How does a binder grip a surface that offers mostly aromatic rings, methionines and bare glycine backbone, with only scattered charges? Such a site rewards burying nonpolar surface, but only if the shapes match. That is the problem posed by this DUF4188 domain-containing protein from Cytophagales, and the binder here is a nanobody.

Target sequence: MNTAKRVSAIKDKEFVVFLIGMRVNKWWKFGSIMQVGSAMGRMIKELYSKPESGFLGAESWFGRTTIMVQYWESFEKLDAYAKDRNQEHYPAWIDYYKKIKNSGEAIGIWHETYIQKPGTYESVYGNMPSFGLGKFIGTQDSTADYQTAKQRIAK

Starting nanobody: EVQLVESGGGLVQPGGSLRLSCAASGRTFITILMGWYRQAPGKGRELVAGIFTAIDKTGYADSVKGRFTISRDNAKNTLYLQMNSLRPEDTAVYYCAFNLYLLDGGVGLFDVYWGQGTLVTVSS

Predicted starting complex, target first:
């Protein structure tokens, strides 16, 4: 395989970046931490098993404050999942928030949503394994003409 | 196909000691949370001790504080529970549980894995 000097995610996509996480405020509340983690794990497993969901994938980091970066095809699909009222199964999203509510102050919660279109984003991956946005929507070789962030955002 | 295997249970007299082990194998992972739980006959499963690995902090149920010590060996992916000054009320099936983030499938998945349990009986 020829190794490009570096790669970037393909530039012609619309997608949503959904940042979600928790802060372990009361680290000694092991039951609450386990319950919330289990609920998020069930949700992610469900999403990967359903290609029609619009979920493209996620990367996660764990600390006292956890961050998961989720990539979605569209806001409409993300919103539909969050509000899923399908009687065939208990929505994993509702279970996640129920576990958070049951934790009281032990677990803090946060999320941020960003809707992206062609021309609004750029990326660079040098000496990286398959990772992040590029892993989930595909990559292209970076060229010498696109050496700055400003150039990479421009079409 | 992460497997958790507990060992170290058995019959012991009151006041005695046992050391439980829980070894994790099968896949590449990051450990998020590790814990020992127990279930006595006719009762629900309860937390005994846990480690929150991100900040390397441990916690214990009030009923075992000062008698039990949780520890781990990260190189061996093994969790331990040293149980001292055992009492008849400590009789239970002991389970280990790990919250894991799996690294070896191209996408990150995380879930809770449970062992099959090891019986501890404290009786004269």

All structures here are computer models, and every binding outcome is a prediction drawn from them rather than a measurement. Residues are numbered sequentially along each chain, not by an antibody scheme. Each variant is compared with the baseline, the best design up to that point, and mutations always refer to the nanobody.

## Variant 1: L33R

Leu33, in CDR1, rests against the target's helical residues Phe30, Ile33 and Met34. With arginine in its place, the nanobody is predicted to bind far worse. No reliable pose emerges, but burying a charge among these nonpolar side chains is a likely cause.

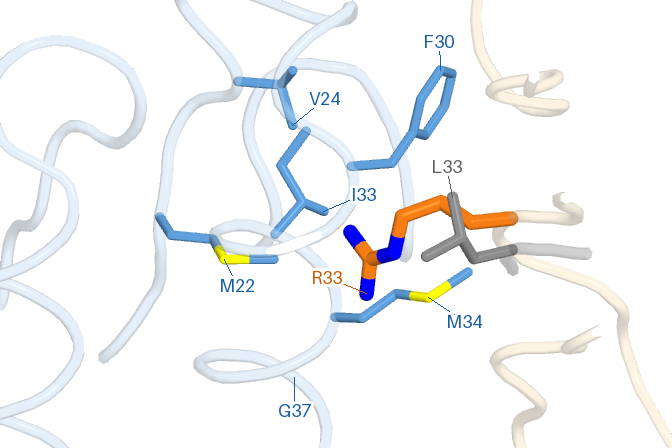
L33R beside target Phe30, Ile33 and Met34, with the old side chain gray, the new one orange and target residues blue. Only one of the repeated predictions is pictured each time, with dashes for its possible hydrogen bonds; the text goes by what most predictions agree on, which may be fewer bonds.

## Variant 2: L33W

The same leucine, lying on target Phe30, Ile33 and Met34, becomes tryptophan. This is predicted to be severely damaging, and the complex cannot be modelled with confidence. Being hydrophobic is apparently not enough: the rigid double ring may be too large for the space.

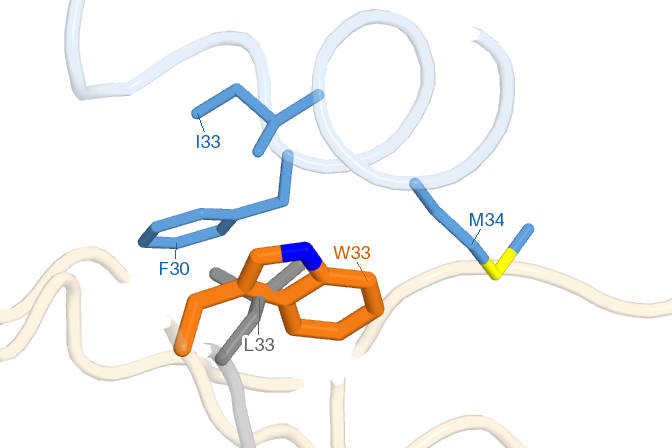
L33W with target Phe30, Ile33 and Met34.

## Variant 3: Y101F+F110Y+V112F

In CDR3, Tyr101 touches target Ser60 and Phe62, Phe110 covers target Met40, Gly41, Phe62 and Met68, and Val112 meets target Met34 and Ser38. The modelled interface deteriorates. Without a dependable pose, the effects of a removed hydroxyl, an added hydroxyl and a bulky new ring cannot be separated.

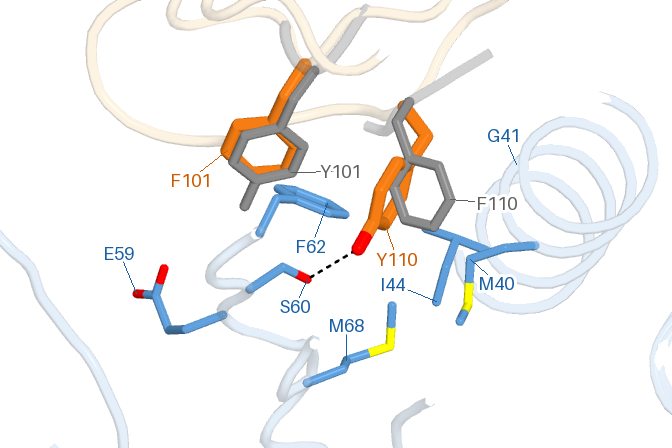
F110Y and Y101F near target Met40, Gly41, Ser60, Phe62 and Met68.

## Variant 4: I55V

Ile55, in CDR2, leans on the target's loop residues Trp27 and Arg64. The valine variant is predicted to bind worse. Its placement is uncertain, though a side chain one carbon shorter may cover these residues less well.

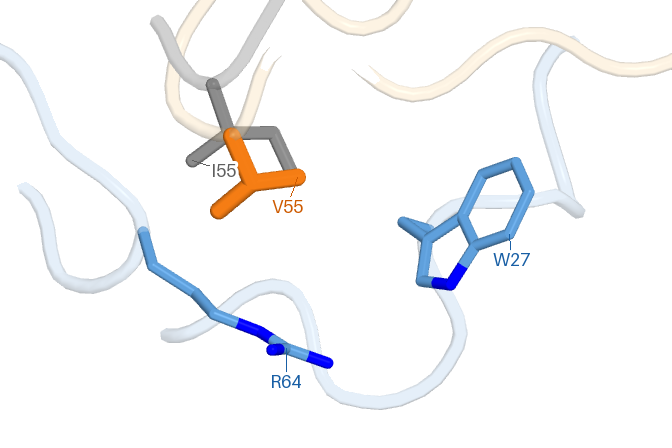
I55V with target Trp27 and Arg64.

## Variant 5: K57W+L109V+F110Y

Lys57 in CDR2 lies against target Trp27, Leu109 in CDR3 against target Tyr48, and Phe110 on the patch around target Met40 and Phe62. Together the mutations are predicted to be highly damaging, and they yield no trustworthy pose. F110Y has now appeared in two losing variants, perhaps because its hydroxyl is hard to bury, but neither tests it alone.

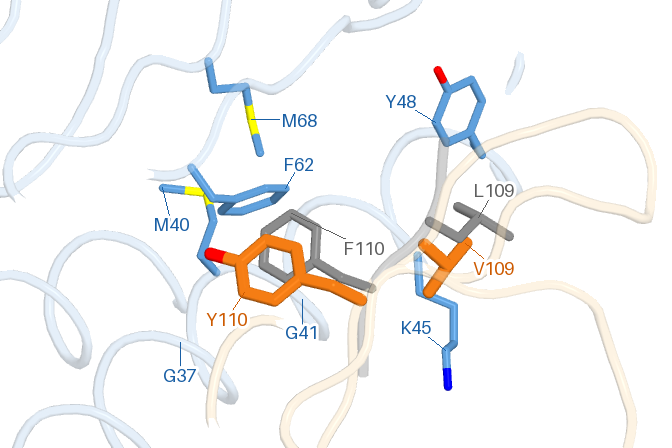
F110Y and L109V near target Met40, Gly41, Tyr48, Phe62 and Met68.

## Variant 6: I55P+Y101R+D111E

Ile55 contacts target Trp27 and Arg64, Tyr101 contacts target Ser60 and Phe62, and Asp111 in CDR3 forms a salt bridge with target Lys45. The modelled interface deteriorates sharply, leaving the binding geometry unresolved. Proline could distort CDR2, arginine gives up an aromatic ring, and glutamate keeps the charge but moves it outward. Any of these might contribute.

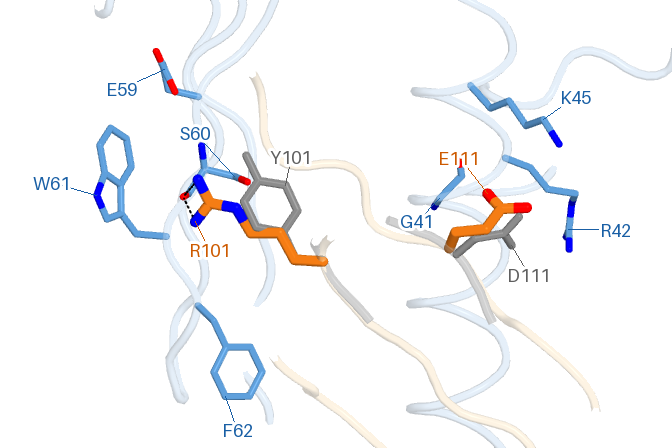
Y101R and D111E near target Lys45, Ser60 and Phe62.

## Variant 7: N99L

Asn99, in CDR3, only grazes Met34, Gly37 and Ser38 on the target's helix. Leucine here is predicted to bind better. It settles onto target Gly37, although the nanobody's framework Tyr37 loses contact with target Met34. Glycine leaves an exposed spot on a helix, and leucine probably covers it without the cost of desolvating an amide. N99L joins the baseline.

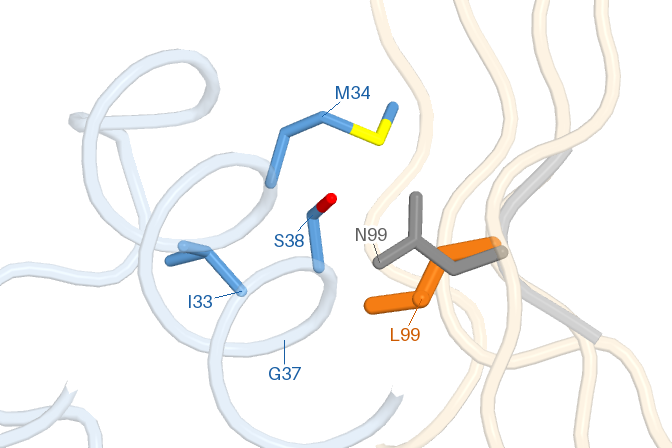
N99L with target Ile33, Met34, Gly37 and Ser38.

## Variant 8: I32T+L33N+G59A

In CDR1, Ile32 sits on target Phe62 and Leu33 on target Phe30, Ile33 and Met34, while Gly59 in CDR2 hardly reaches target Phe30. The combination is predicted to bind much worse.

Thr32 only brushes target Phe62, and Asn33 no longer holds target Met34. Ala59 and Ala54 pick up target Trp27 and Arg64, respectively, but CDR3 loses target Tyr48 and Met68. Making CDR1 more polar against a nonpolar surface is a plausible cause, though it is not isolated.

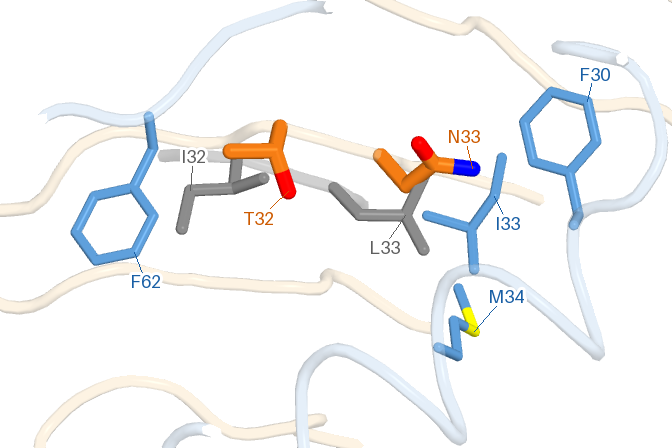
L33N and I32T with target Phe30, Ile33, Met34 and Phe62.

## Variant 9: I55Q

Ile55, still spanning target Trp27 and Arg64, becomes glutamine. The change is predicted to be strongly damaging. Gln55 keeps the arginine contact but lets go of the tryptophan. Taken with the valine result, this suggests that the position needs both nonpolar character and enough bulk to cover the indole ring.

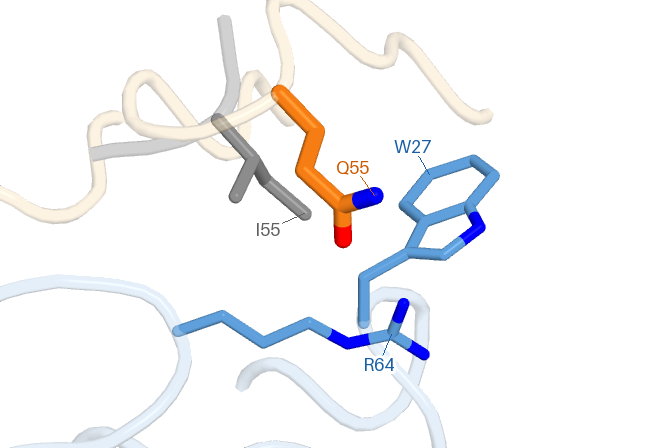
I55Q with target Trp27 and Arg64.

## Variant 10: F110I

Phe110 spreads across target Met40, Gly41, Phe62 and Met68. With isoleucine, the modelled interface improves. Ile110 retains Gly41 and Phe62 but gives up both methionines, so the contacts alone do not explain the gain. A smaller side chain may sit more comfortably between the target's helix and strands. F110I is carried forward alongside N99L.

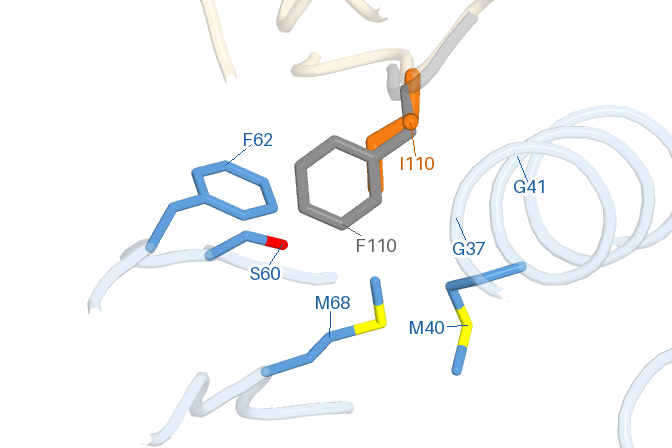
F110I with target Met40, Gly41, Phe62 and Met68.

## Variant 11: I51L+G59T+I110L

In CDR2, Ile51 skims target Phe30, and Gly59 skims target Trp27 and Phe30. Ile110 rests on target Gly41 and Phe62. This variant is predicted to bind worse.

Leu51 stays marginal, Thr59 meets target Trp28 and Phe30, and Leu110 adds target Gly37 and Met40. Elsewhere, Leu99 loses target Met34, Leu109 loses target Tyr48, and Tyr101 loses a hydrogen bond it makes in the baseline to the backbone of target Ser60. The local gains may come at the cost of shifting CDR3.

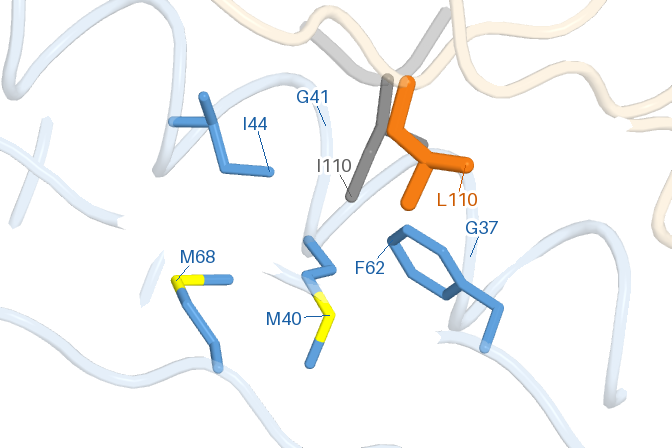
I110L with target Gly37, Met40, Gly41 and Phe62.

## Variant 12: A54V+Y101T+L109D

Ala54 in CDR2 touches target Gly63, Tyr101 lies on target Phe62 and bonds to the Ser60 backbone, and Leu109 meets target Tyr48. The set is predicted to be damaging.

Val54 adds target Arg64, but Thr101 keeps only target Phe62 and Asp109 finds no stable partner. Other losses include the backbone hydrogen bond from the nanobody's Gly106 to target Lys135. Threonine is probably too short to stand in for tyrosine, and aspartate is a poor match for an aromatic ring, but their shares are unknown.

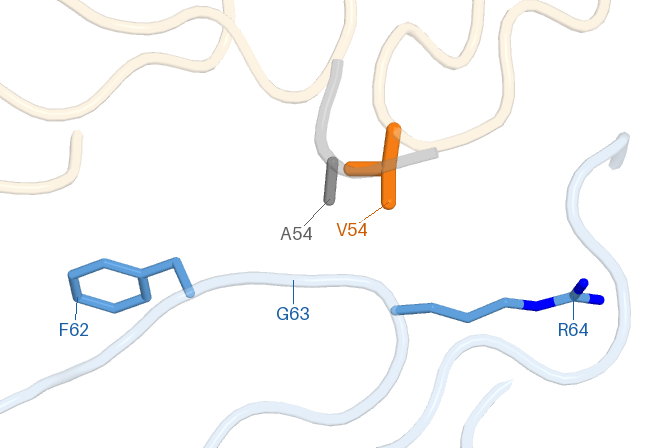
A54V with target Phe62, Gly63 and Arg64.

## Variant 13: I32L

Ile32, which lies against target Phe62, becomes its isomer leucine. The swap is predicted to be tolerated, with little net change. Leu32 keeps that contact, although Tyr101 loses its hydrogen bond to target Ser60. Either aliphatic shape seems able to cover the ring, and the baseline keeps isoleucine.

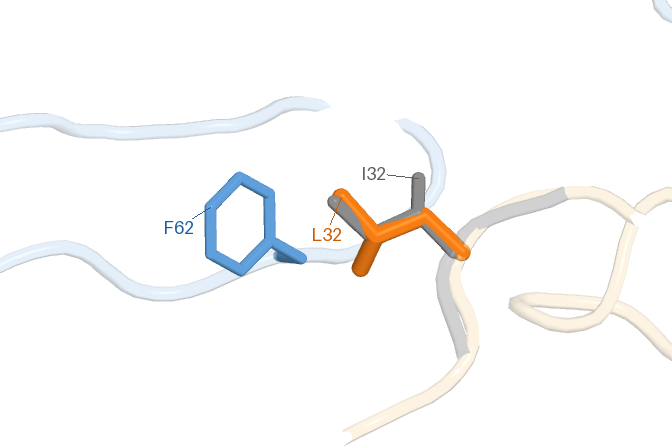
I32L with target Phe62.

## Variant 14: L99V

In the current baseline, Leu99 contacts target Met34 and Gly37. With valine, the modelled interface deteriorates badly. Val99 still touches Met34 but falls short of Gly37. Since asparagine also covers that glycine poorly, the position appears to need leucine's reach as well as its nonpolar tip.

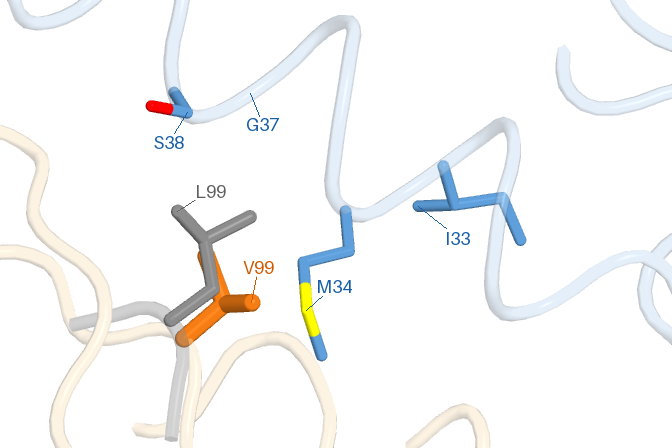
L99V with target Ile33, Met34, Gly37 and Ser38.

## Variant 15: L33I+T58R+I110L

Leu33 sits on target Phe30, Ile33 and Met34, Thr58 in CDR2 lightly brushes target Trp27 and Phe30, and Ile110 rests on target Gly41 and Phe62. The variant is predicted to bind about as well as the baseline, which stays in place.

Isoleucine preserves the contacts of position 33, and Arg58 remains peripheral. Leu110 trades target Gly41 for Gly37 and Met40. Asp111 gains a hydrogen bond to target Ser38, while Val112 loses that serine and Leu109 loses target Tyr48. Gains and losses may simply cancel.

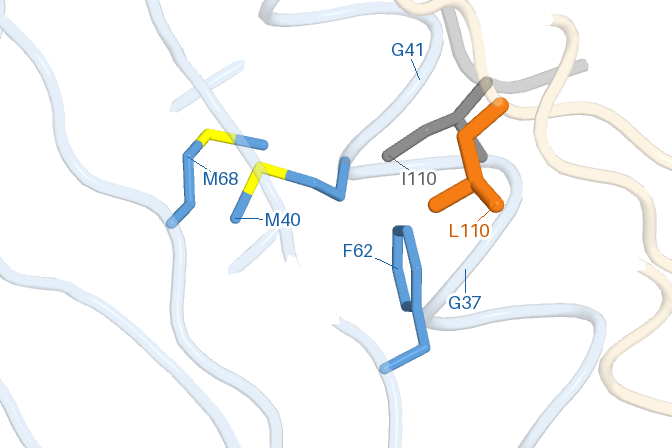
I110L with target Gly37, Met40, Gly41, Phe62 and Met68.

## Variant 16: I51M+Y101N+V112Q

Ile51 is at the fringe of target Phe30, Tyr101 engages target Ser60 and Phe62, and Val112 lies on target Met34 and Ser38. Much worse binding is predicted for this combination.

Met51 stays at the fringe, and Gln112 keeps target Met34 while hydrogen bonding to Ser38. Asn101 loses target Ser60, and Leu109 and Ile110 come off target Tyr48 and Gly41, respectively. The new hydrogen bond apparently cannot offset the lost contacts. Every variant replacing Tyr101 has fared worse, though always with other mutations present.

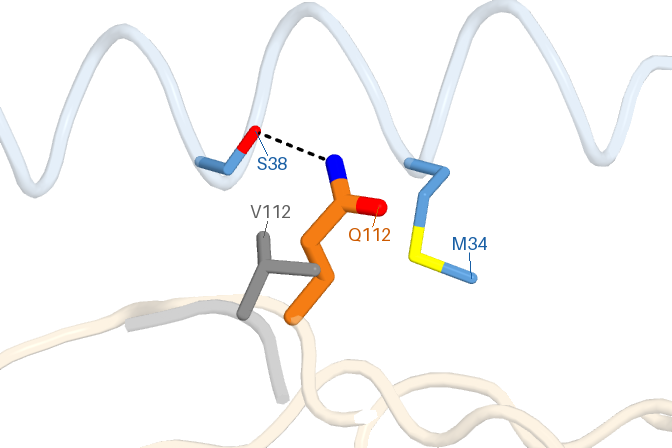
V112Q with target Met34 and Ser38.

## Variant 17: A54P+L103I+V107K

Ala54 touches target Gly63. In CDR3, Leu103 has no persistent target contact, and Val107 lies against target Tyr48. The combination is predicted to be advantageous.

Pro54 keeps target Gly63 and adds Phe62, Ile103 stays off the target, and Lys107 maintains the Tyr48 contact. Proline may stiffen CDR2 while adding nonpolar surface, and lysine can lay its methylene chain along a ring with its charge in water. No mutation can be credited individually, and all three enter the baseline.

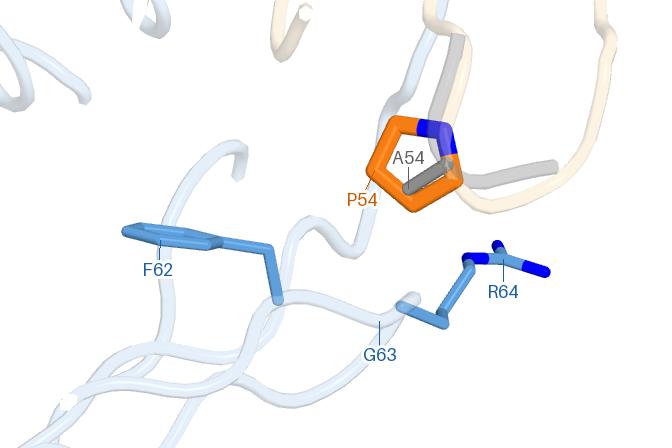
A54P with target Phe62, Gly63 and Arg64.

## Variant 18: K107R

Lys107, alongside target Tyr48, becomes arginine. Predicted binding is essentially unchanged. Arg107 touches the same tyrosine, suggesting that either long, positively charged side chain will serve. Lysine is retained.

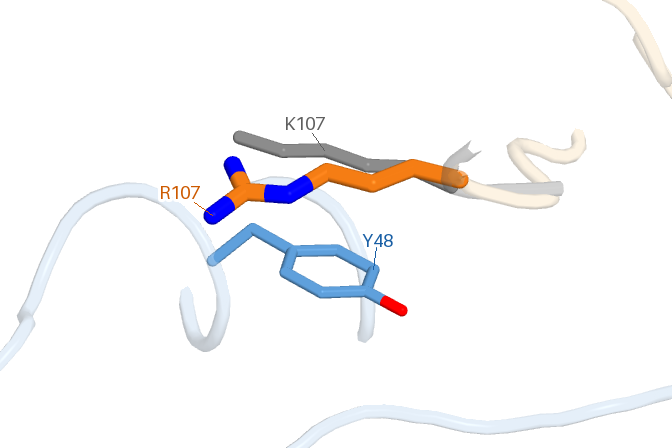
K107R with target Tyr48.

## What the target asks of a binder

The best design overall is variant 17, which carries A54P+N99L+L103I+V107K+F110I and is predicted to bind far better than the starting nanobody, with a confidently modelled interface.

Final nanobody: EVQLVESGGGLVQPGGSLRLSCAASGRTFITILMGWYRQAPGKGRELVAGIFTPIDKTGYADSVKGRFTISRDNAKNTLYLQMNSLRPEDTAVYYCAFLLYLIDGGKGLIDVYWGQGTLVTVSS

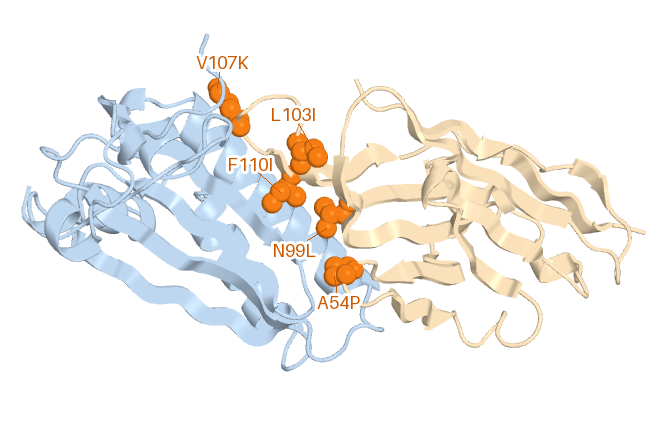
The final complex, with the target pale blue, the nanobody pale orange and the side chains that differ from the start as orange spheres.

The predictions favor medium-sized aliphatic side chains at the heart of this interface. On the nanobody, that means leucine at 33 (or possibly isoleucine) against target Phe30, Ile33 and Met34, leucine at 99 reaching target Gly37, and isoleucine at 110 over target Gly41 and Phe62. Position 55 does best with isoleucine across target Trp27 and Arg64, while position 32 accepts isoleucine or leucine against target Phe62.

Around this core, the best model keeps Tyr101 bonded to the backbone of target Ser60, Asp111 paired with target Lys45, and the Gly106 backbone bonded to target Lys135, though none is tested alone. Pro54 is favored as part of a combination, and position 107 takes lysine or arginine beside target Tyr48.

The predictions argue against charge or a large ring at 33, a polar amide at 55 or 99, and shortening either of those side chains to valine. They also caution against chasing extra contacts, since what this surface appears to reward is a close fit that leaves the neighboring interactions intact.